A binder for this site on the CinA C-terminal domain-containing protein has to handle two kinds of chemistry at once. On one side are helices rich in glutamate, with lysine and valine among the acids. On the other are a strand and its neighbouring loops, which offer aromatic rings, a proline and backbone groups able to form hydrogen bonds.

Target sequence: MDFQKRVTFEQALPIIQRLRELSQTIATAESCTGGLLAHCLTNVPGASQVFKVGLVTYSNESKSRLLGIPQEIIEEYGAVSAEVAQRMAEGVSQRGGVTFGLATTGFAGPEGGSVDKPVGTVFLAIAQEGKKTEVWREFFSGDRLDFKEKTVEALLERLQDVISHKRAQKNTKND

Starting binder, a 74-residue minibinder: MKSKEEKEREKEIKELLDIISIVYDAKRDLRRLMYSIFSNGEENSKDGKEIMEKLKKIKEAMEKILEKLQELLQ

In silico complex, binder last:
Amino acid sequence: MDFQKRVTFEQALPIIQRLRELSQTIATAESCTGGLLAHCLTNVPGASQVFKVGLVTYSNESKSRLLGIPQEIIEEYGAVSAEVAQRMAEGVSQRGGVTFGLATTGFAGPEGGSVDKPVGTVFLAIAQEGKKTEVWREFFSGDRLDFKEKTVEALLERLQDVISHKRAQKNTKND
Amino acid sequence: MKSKEEKEREKEIKELLDIISIVYDAKRDLRRLMYSIFSNGEENSKDGKEIMEKLKKIKEAMEKILEKLQELLQ
């Protein structure tokens, strides 16, 4: 068996198992990953007890309509930004009524991007009820499929650290 | 149209992104190796536990490097 082709299953399995143990739930708001994050999560048997809803908000209008992100925020910061990623994660968490909201927004290419946010740029977010939303930026080389896979892998890696408490949680409510 | 300062910043960004890509791809390969060791059950042997601990430390160092590189972009 070539487990190299199933790395995201190996990442998702312990996440789903742990969240089931904790009676915690997740929802996804994806743009650039096109549903791949939800796909990887739902490959785990029993995922329905943990994963409740996935939205693919592939347009600015859908981000506003489905996630409640003010249109002026998207116009001011752009769809590929920390500000929009944060609101995507928080919006899907609120609408899904879940513990964690997960978001991806970026430039998969080959078109788009700018000097400061070239093709390959992605913003990722993990919103957790009652805590400051984690938002961070990554850059991935490769074609569109490489970009999507690397994005999902990075988000699942960070999520594993968050649910296992291996990543120091700063008290950022007042920072 | 673009100032000399803007052209130099663009060059810096491209160079930083190249370095970020190299480090991230190395970290990704390291993670895949760690999953291979775990999938084979080797992480429970004495030598396997030591190897996994060292790989985790190397991966954490790569994560810190990536964080600093990302800070230089902003």
């Amino acid at each position: 068996m070539d487990f190299q082709k199933r790395v995201t299953f190996e990442q998702a399995l312990p996440i789903i198992q742990r969240l089931r143990e904790l009676s915690q739930t997740i929802a996804t708001a994806e743009s650039c990953t096109g549903g791949l994050l939800a796909h990887c999560l739902t490959n785990v048997p029993g995922a329905s007890q943990v994963f409740k809803v996935g939205l693919v908000t592939y347009s600015n209008e859908s981000k506003s309509r489905l996630l409640g992100i003010p249109q002026e925020i998207i116009e001011e910061y752009g769809a590929v930004s920390a500000e929009v990623a944060q609101r995507m994660a928080e919006g899907v968490s609120q609408r899904g009524g879940v513990t964690f909201g997960l978001a991806t927004t970026g430039f998969a290419g080959p078109e788009g991007g700018s000097v400061d946010k070239p093709v390959g740029t992605v913003f990722l977010a993990i919103a957790q009820e009652g805590k400051k939303t984690e938002v961070w930026r990554e850059f991935f080389s490769g074609d569109r499929l490489d970009f999507k896979e690397k994005t999902v892998e990075a988000l699942l890696e960070r999520l594993q650290d968050v649910i296992s408490h291996k990543r120091a949680q700063k008290n950022t409510k007042n920072d | 149209m673009k100032s000399k300062e803007e052209k130099e910043r663009e060059k810096e960004i491209k160079e930083l992104l190249d370095i970020i890509s190299i480090v991230y791809d190395a970290k990704r390969d390291l993670r895949r190796l760690m999953y291979s060791i775990f999938s084979n059950g080797e992480e429970n042997s004495k030598d396997g536990k030591e190897i996994m601990e060292k790989l985790k430390k190397i991966k954490e160092a790569m994560e810190k490097i990536l964080e600093k590189l990302q800070e230089l972009l902003q």

Every structure here was modelled, and every effect on binding is a computational judgement of the predicted interface, not a measurement.

At the start, the binder's first helix lay across the site. Its L17 and Y24 rested on the target's F139 and F140 respectively, while its K27, R28, R31 and R32 formed salt bridges among the target's E149, E153 and E157. The second helix added contacts through K59 and Q70. Each step below made substitutions in the best binder so far, called the parent, and was compared with it.

## Step 1: Positions 32, 59 and 70

R32K, K59Q and Q70R together came out behind the parent in the prediction. R32 had touched target V7 and paired with E153, K59 had paired with target E157, and Q70 had hydrogen-bonded to the backbone of target R137. Removing a positive charge near E157, or adding one near R137, may have hurt, but the variant could not be placed reliably enough to tell.

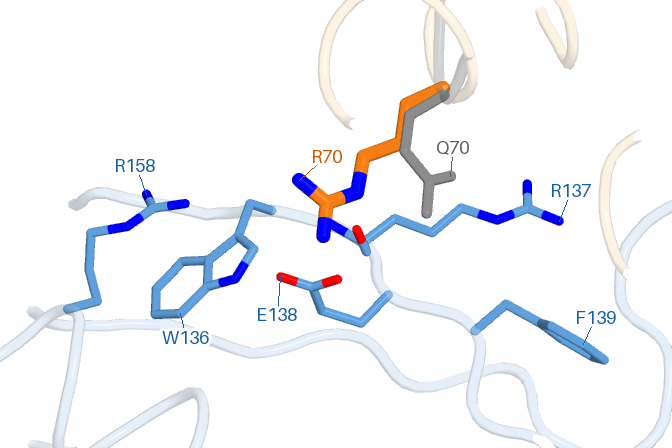
Q70R laid onto the parent's pose near target R137, E138 and F139, with the old side chain gray, the new one orange and target residues blue. The close-ups each come from a single predicted structure, whose polar contacts are dashed; the text follows the consensus of the predictions, so the two can differ.

## Step 2: Positions 17, 24 and 63

With L17Y, Y24N and E63S, the design outperformed its parent in silico. On the first helix, Y17 kept leucine's contacts with target P118 and F139, while adding hydrogen bonds to R137 and the D116 backbone. N24 gave up contact with target K150 but stayed against F140 and hydrogen-bonded to the F139 backbone. On the second helix, S63 removed an acid that had sat near target E157 and D161. Each change made chemical sense, though none was isolated, and all were carried forward.

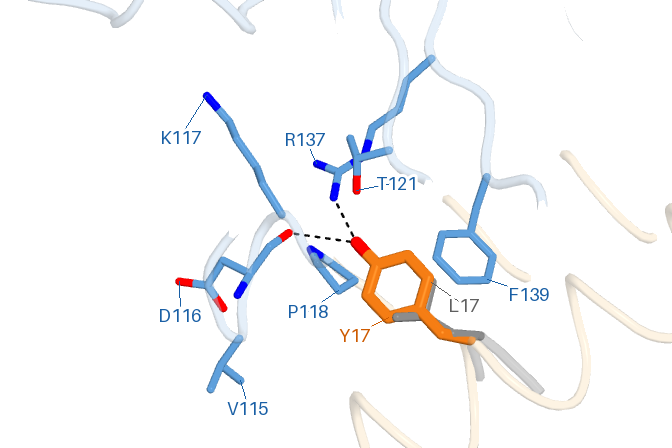
L17Y among target D116, P118, R137 and F139.

## Step 3: Positions 27 and 31

The pair K27V and R31M fell far behind in the prediction. K27 had formed a salt bridge with target E157, and R31 had reached E153 and E157 while resting against V7. No dependable pose emerged. A plausible reading is that greasy, neutral side chains left these acids short of partners.

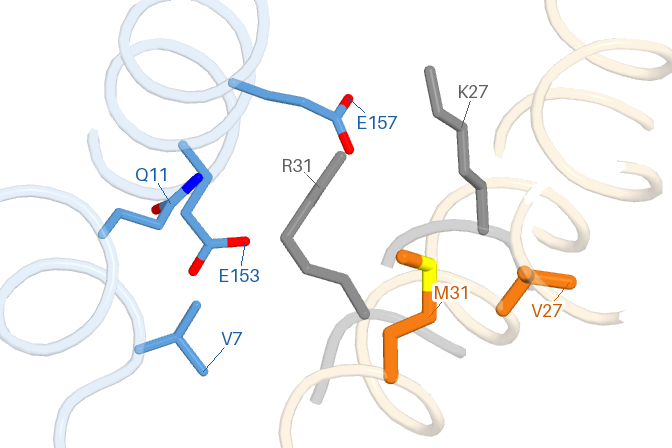
R31M and K27V laid onto the parent's pose near target V7, E153 and E157.

## Step 4: Positions 10, 17 and 70

E10I, Y17L and Q70E underperformed by a wide margin in silico. Binder E10 had leaned on target V115, and Q70 had only grazed the target strand. Returning to leucine removed the hydroxyl available for Y17's hydrogen bonds, and E70 brought an acid toward target E138. With the binding mode uncertain, neither explanation could be confirmed.

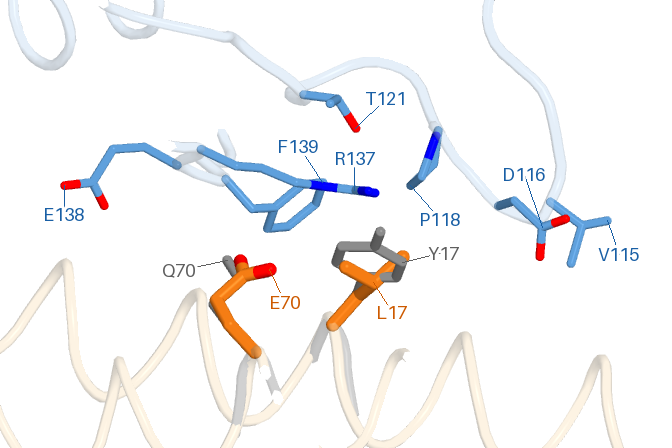
Y17L and Q70E laid onto the parent's pose near target D116, P118, R137 and E138.

## Step 5: Position 28

On its own, R28E came out behind in the prediction. The arginine, on the first helix, had formed salt bridges with target E149 and E153. Glutamate still lay against target K150 but set a negative charge beside E153, and binder K27 lost its pairing with E157. Repulsion from the acidic helix probably outweighed any attraction to its lysine.

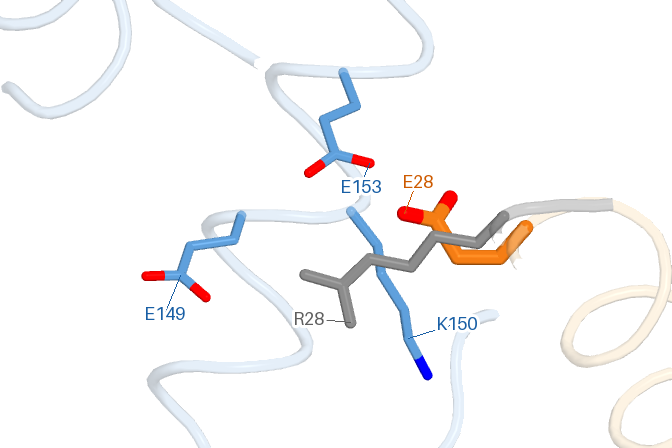
R28E beside target E149, K150 and E153.

## Step 6: Positions 24, 27 and 32

Combining N24M, K27R and R32M left the design far behind its parent in the prediction. Methionine could neither reproduce N24's hydrogen bond to the target F139 backbone nor R32's salt bridge with E153. R27 at least preserved the charge that had faced target E157. The modelled placement was unreliable, so the cost could not be apportioned.

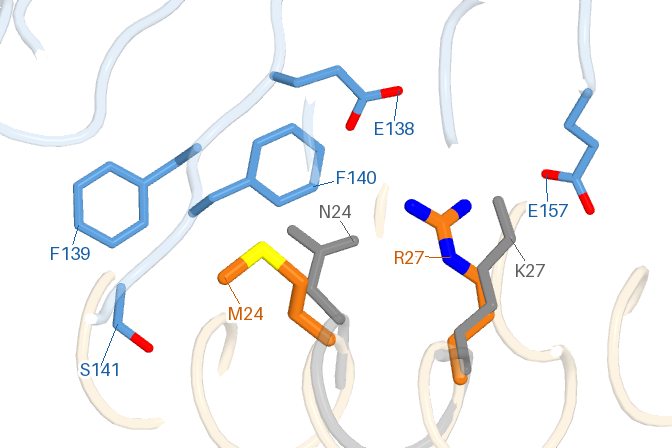
N24M and K27R laid onto the parent's pose near target F139, F140 and E157.

## Step 7: Positions 10, 27 and 59

The variant carrying E10R, K27Q and K59R underperformed severely in silico. Binder K27 and K59 had converged on target E157 from different helices; now one was neutral and the other bulkier. The charge next to target V115 was also reversed. Weaker pairing with E157 was one possible cause, but there was no trustworthy pose to inspect.

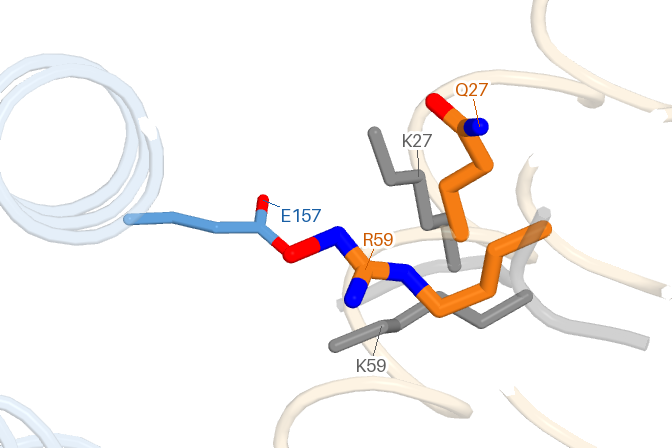
K59R and K27Q near target E157.

## Step 8: Positions 10 and 17

E10Q with Y17W came out far behind in the prediction. Glutamine was a modest change beside target V115. Tryptophan, however, put a larger ring system without a hydroxyl where Y17 had fitted against target P118 and F139 and bonded to D116 and R137. That made it the likelier suspect, although it was not tested alone and the complex was poorly defined.

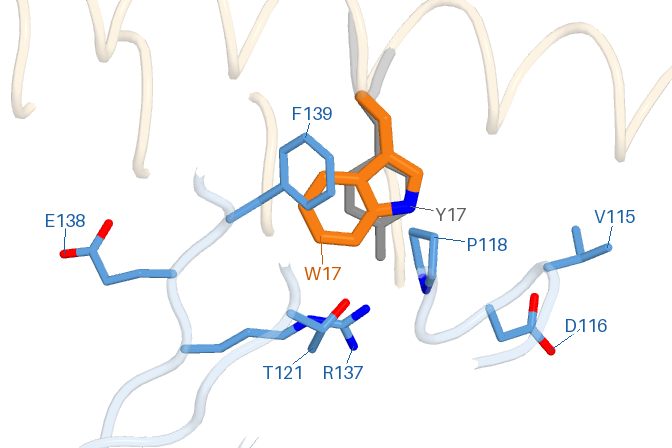
Y17W laid onto the parent's pose among target D116, P118, R137 and F139.

## Step 9: Position 32

The single substitution R32H outperformed the parent by a large margin in silico. Like arginine, histidine touched target V7, but it exchanged the salt bridge with E153 for a hydrogen bond and close packing. Binder R31 also settled against E153. Since R28 and R31 already supplied that acid with positive charge, a compact polar ring may have been more useful than another long cation. H32 joined the parent.

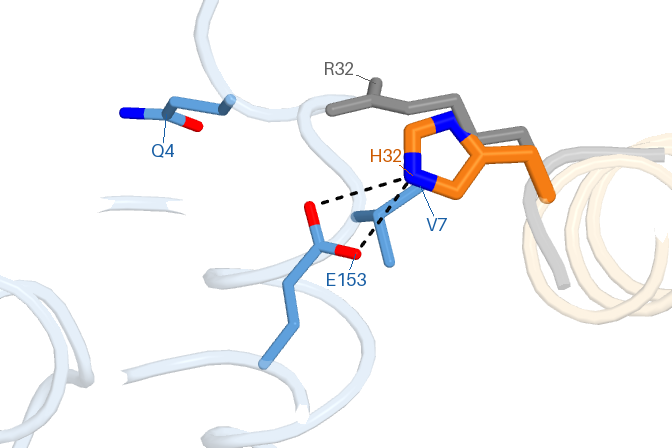
R32H beside target V7 and E153.

## Step 10: Position 31

R31Y put the design far behind in the prediction. Tyrosine hydrogen-bonded to target Q11 and lay against E157, but arginine's salt bridges with E153 and E157 were gone. Binder R28 and K59 also lost packing against those acids. A new hydrogen bond was apparently poor compensation for a charge placed centrally between them.

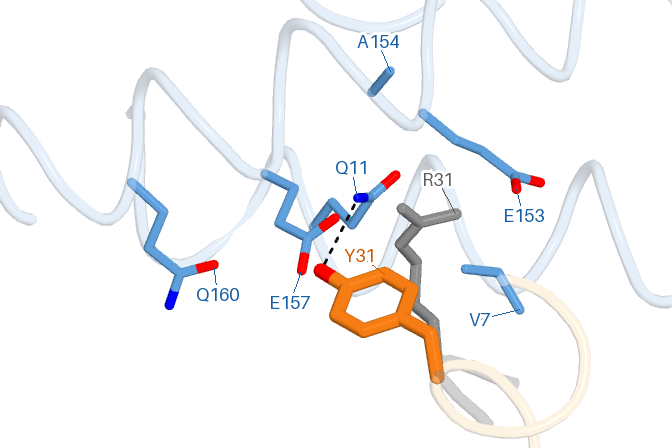
R31Y among target V7, Q11, E153 and E157.

## Step 11: Positions 21, 28 and 39

Together, S21G, R28D and S39K underperformed heavily in silico. G21 lost serine's hydrogen bond to target S141 and most of its contact with F139, while position 39 remained peripheral. D28 replaced the salt bridges to target E149 and E153 with a like charge near E153, and binder H32 lost its packing there. The resemblance to R28E pointed toward the acid, without isolating it.

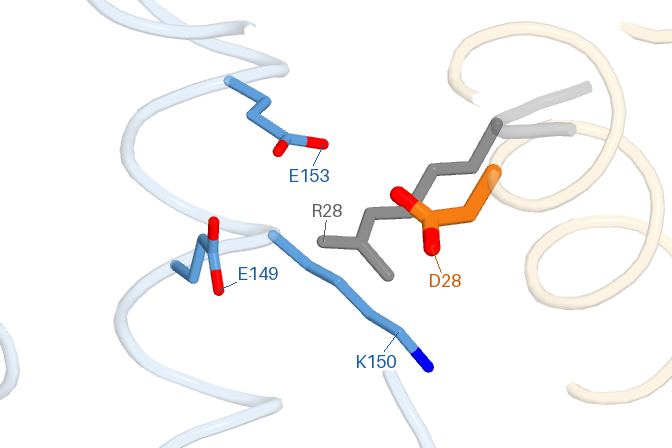
R28D beside target E149, K150 and E153.

## Step 12: Positions 21, 28 and 70

S21G, R28T and Q70N came out about level with the parent in the prediction and were not kept. T28 touched target K150 but made no salt bridges, G21 lost the bond to target S141, and N70 lost the bond to the R137 backbone. Meanwhile, binder D25 hydrogen-bonded to S141 and Y17 drew against target D116. Those gains may have offset the losses. R28's charge was therefore dispensable in this combination, where no acid took its place.

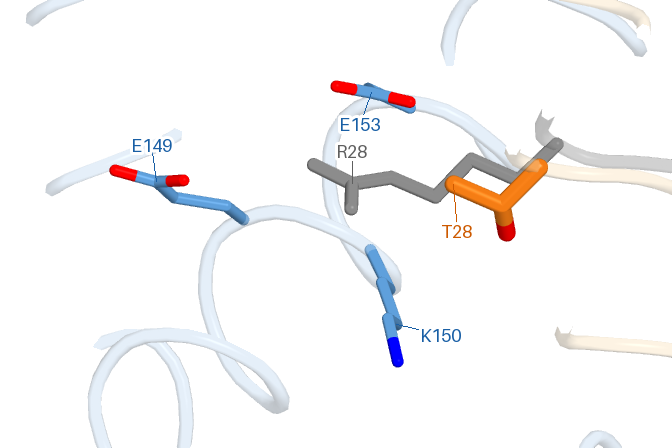
R28T beside target E149, K150 and E153.

## Step 13: Position 32

With H32W alone, the design dropped far behind in the prediction. Tryptophan retained contact with target V7 but lost histidine's packing and hydrogen bond with E153, and binder K59 lost packing against E157. A ring alone was evidently not enough; histidine's size and the placement of its nitrogens probably mattered.

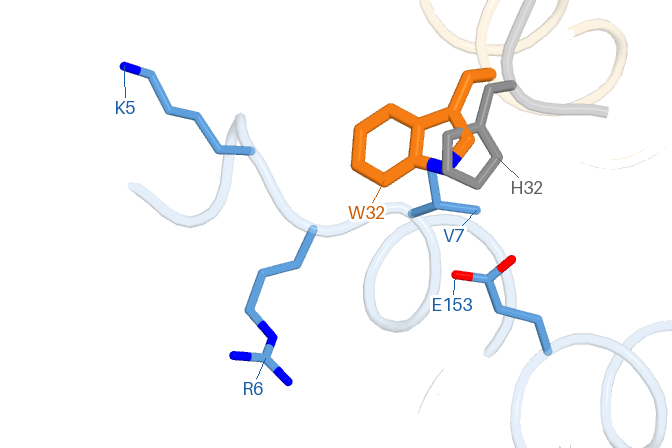
H32W near target R6, V7 and E153.

## Step 14: Positions 21 and 66

The pair S21G and L66I outperformed the parent in silico. G21 only brushed target F139 and S141, and binder D25 again took over hydrogen bonding to S141. Removing the serine may have made room for that arrangement. Position 66, on the second helix, had no lasting target contact before or after, so the contacts said nothing about its share. Both substitutions were retained.

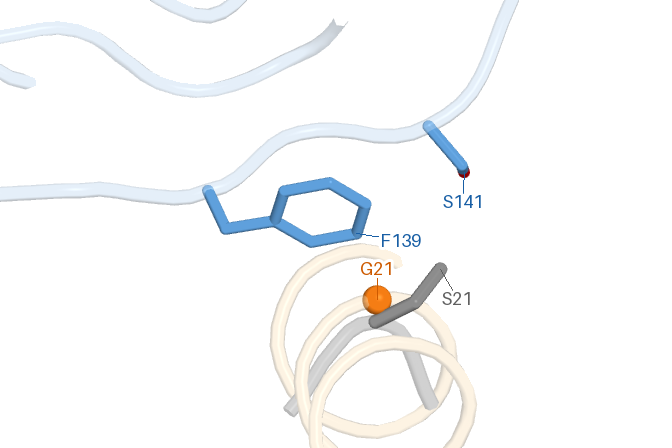
S21G next to target F139 and S141.

## Step 15: Positions 20, 38 and 57

I20M, F38K and K57S came out ahead in the prediction and together formed the new parent. Isoleucine had touched target F139, whereas the longer, flexible methionine also reached E138. Binder Y17 gained packing against target D116 and R137, and N24 gained a hydrogen bond to E138, although I13 lost contact with V115. A closer fit along the strand was a plausible cause. Positions 38 and 57 made no consistent target contacts, but indirect contributions could not be excluded.

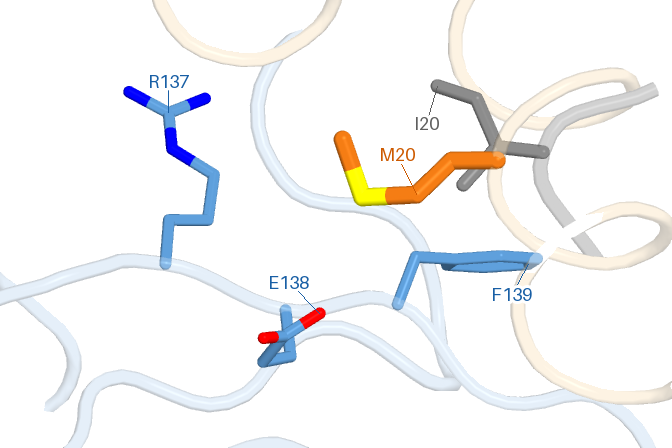
I20M along target R137, E138 and F139.

## Step 16: Positions 32, 35 and 73

Introducing H32M, Y35T and L73F made the design underperform in silico. M32 lost histidine's hold on target E153 and scarcely reached V7. T35 traded contact with target Q11 for R6 and hydrogen-bonded to target E10, while F73 rested on target R137 as leucine had. The loss at position 32 was the most evident suspect, consistent with H32W.

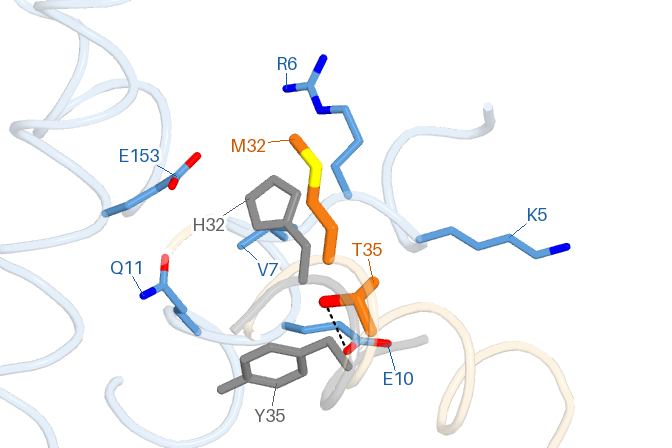
Y35T and H32M near target R6, V7, E10, Q11 and E153.

## Step 17: Position 35

Y35A performed about the same as the parent in silico. Tyrosine had covered target V7, E10 and Q11, while alanine made only glancing contact with the first two. The ring seemed to contribute little despite its reach, a reminder that a visible contact need not be a valuable one. The parent kept Y35.

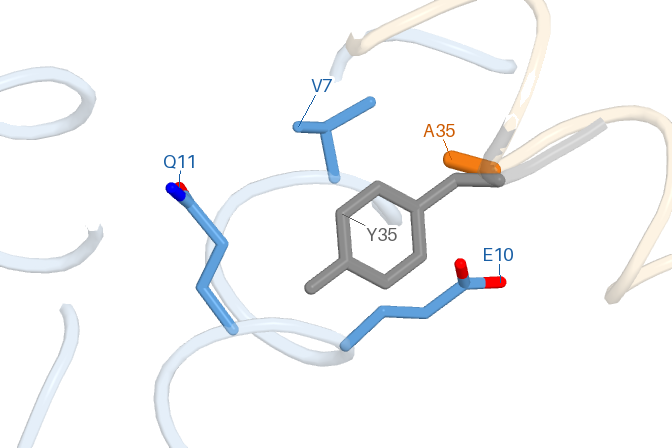
Y35A facing target V7, E10 and Q11.

## Step 18: Positions 24 and 28

N24H with R28Q came out far behind in the prediction. H24 kept the contacts with target E138 and F140 but lost the hydrogen bond to the F139 backbone. Q28 touched target K150 without any salt bridge. Binder Y17 and M20 also lost some of their packing along the strand and loop. Because a neutral residue at 28 had been tolerated in step 12, disruption around position 24 may have mattered, though the two effects were not separated.

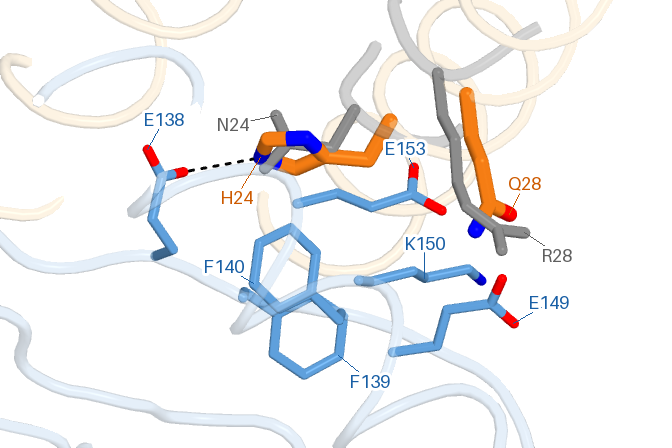
R28Q and N24H near target E138, F139, F140, E149, K150 and E153.

## What the predictions favor

The best design was the one from step 15, carrying L17Y, I20M, S21G, Y24N, R32H, F38K, K57S, E63S and L66I. It came out far ahead of the starting binder in the prediction, with a confidently modelled interface.

Final sequence: MKSKEEKEREKEIKELYDIMGIVNDAKRDLRHLMYSIKSNGEENSKDGKEIMEKLKSIKEAMSKIIEKLQELLQ

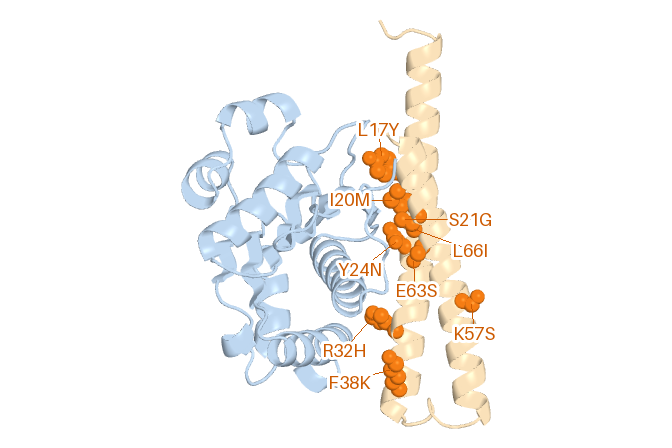
The final complex, with the target pale blue, the binder pale orange and side chains that differ from the start shown as orange spheres.

Against the target's acidic helix, the predictions favor arginine at binder position 31, spanning E153 and E157, and a compact hydrogen-bonding histidine at 32, between V7 and E153. These preferences have the firmest support, from single substitutions. Arginine suits position 28, although threonine was tolerated in one combination. Lysines at 27 and 59 pair with target E157 and appear worth keeping, though they were only changed alongside other residues.

Along the target's strand and loop, the predictions favor packing combined with well-placed hydrogen bonds: tyrosine at binder position 17, methionine at 20 and asparagine at 24, with glycine at 21 and D25 reaching target S141. That evidence comes from grouped substitutions. Position 35 can do without a large side chain.

The changes to avoid, by these predictions, are an acid at 28, loss of the positive charge at 31, a bulky or purely hydrophobic residue at 32 and, more tentatively, anything that costs Y17 or N24 its hydrogen bond to the target backbone.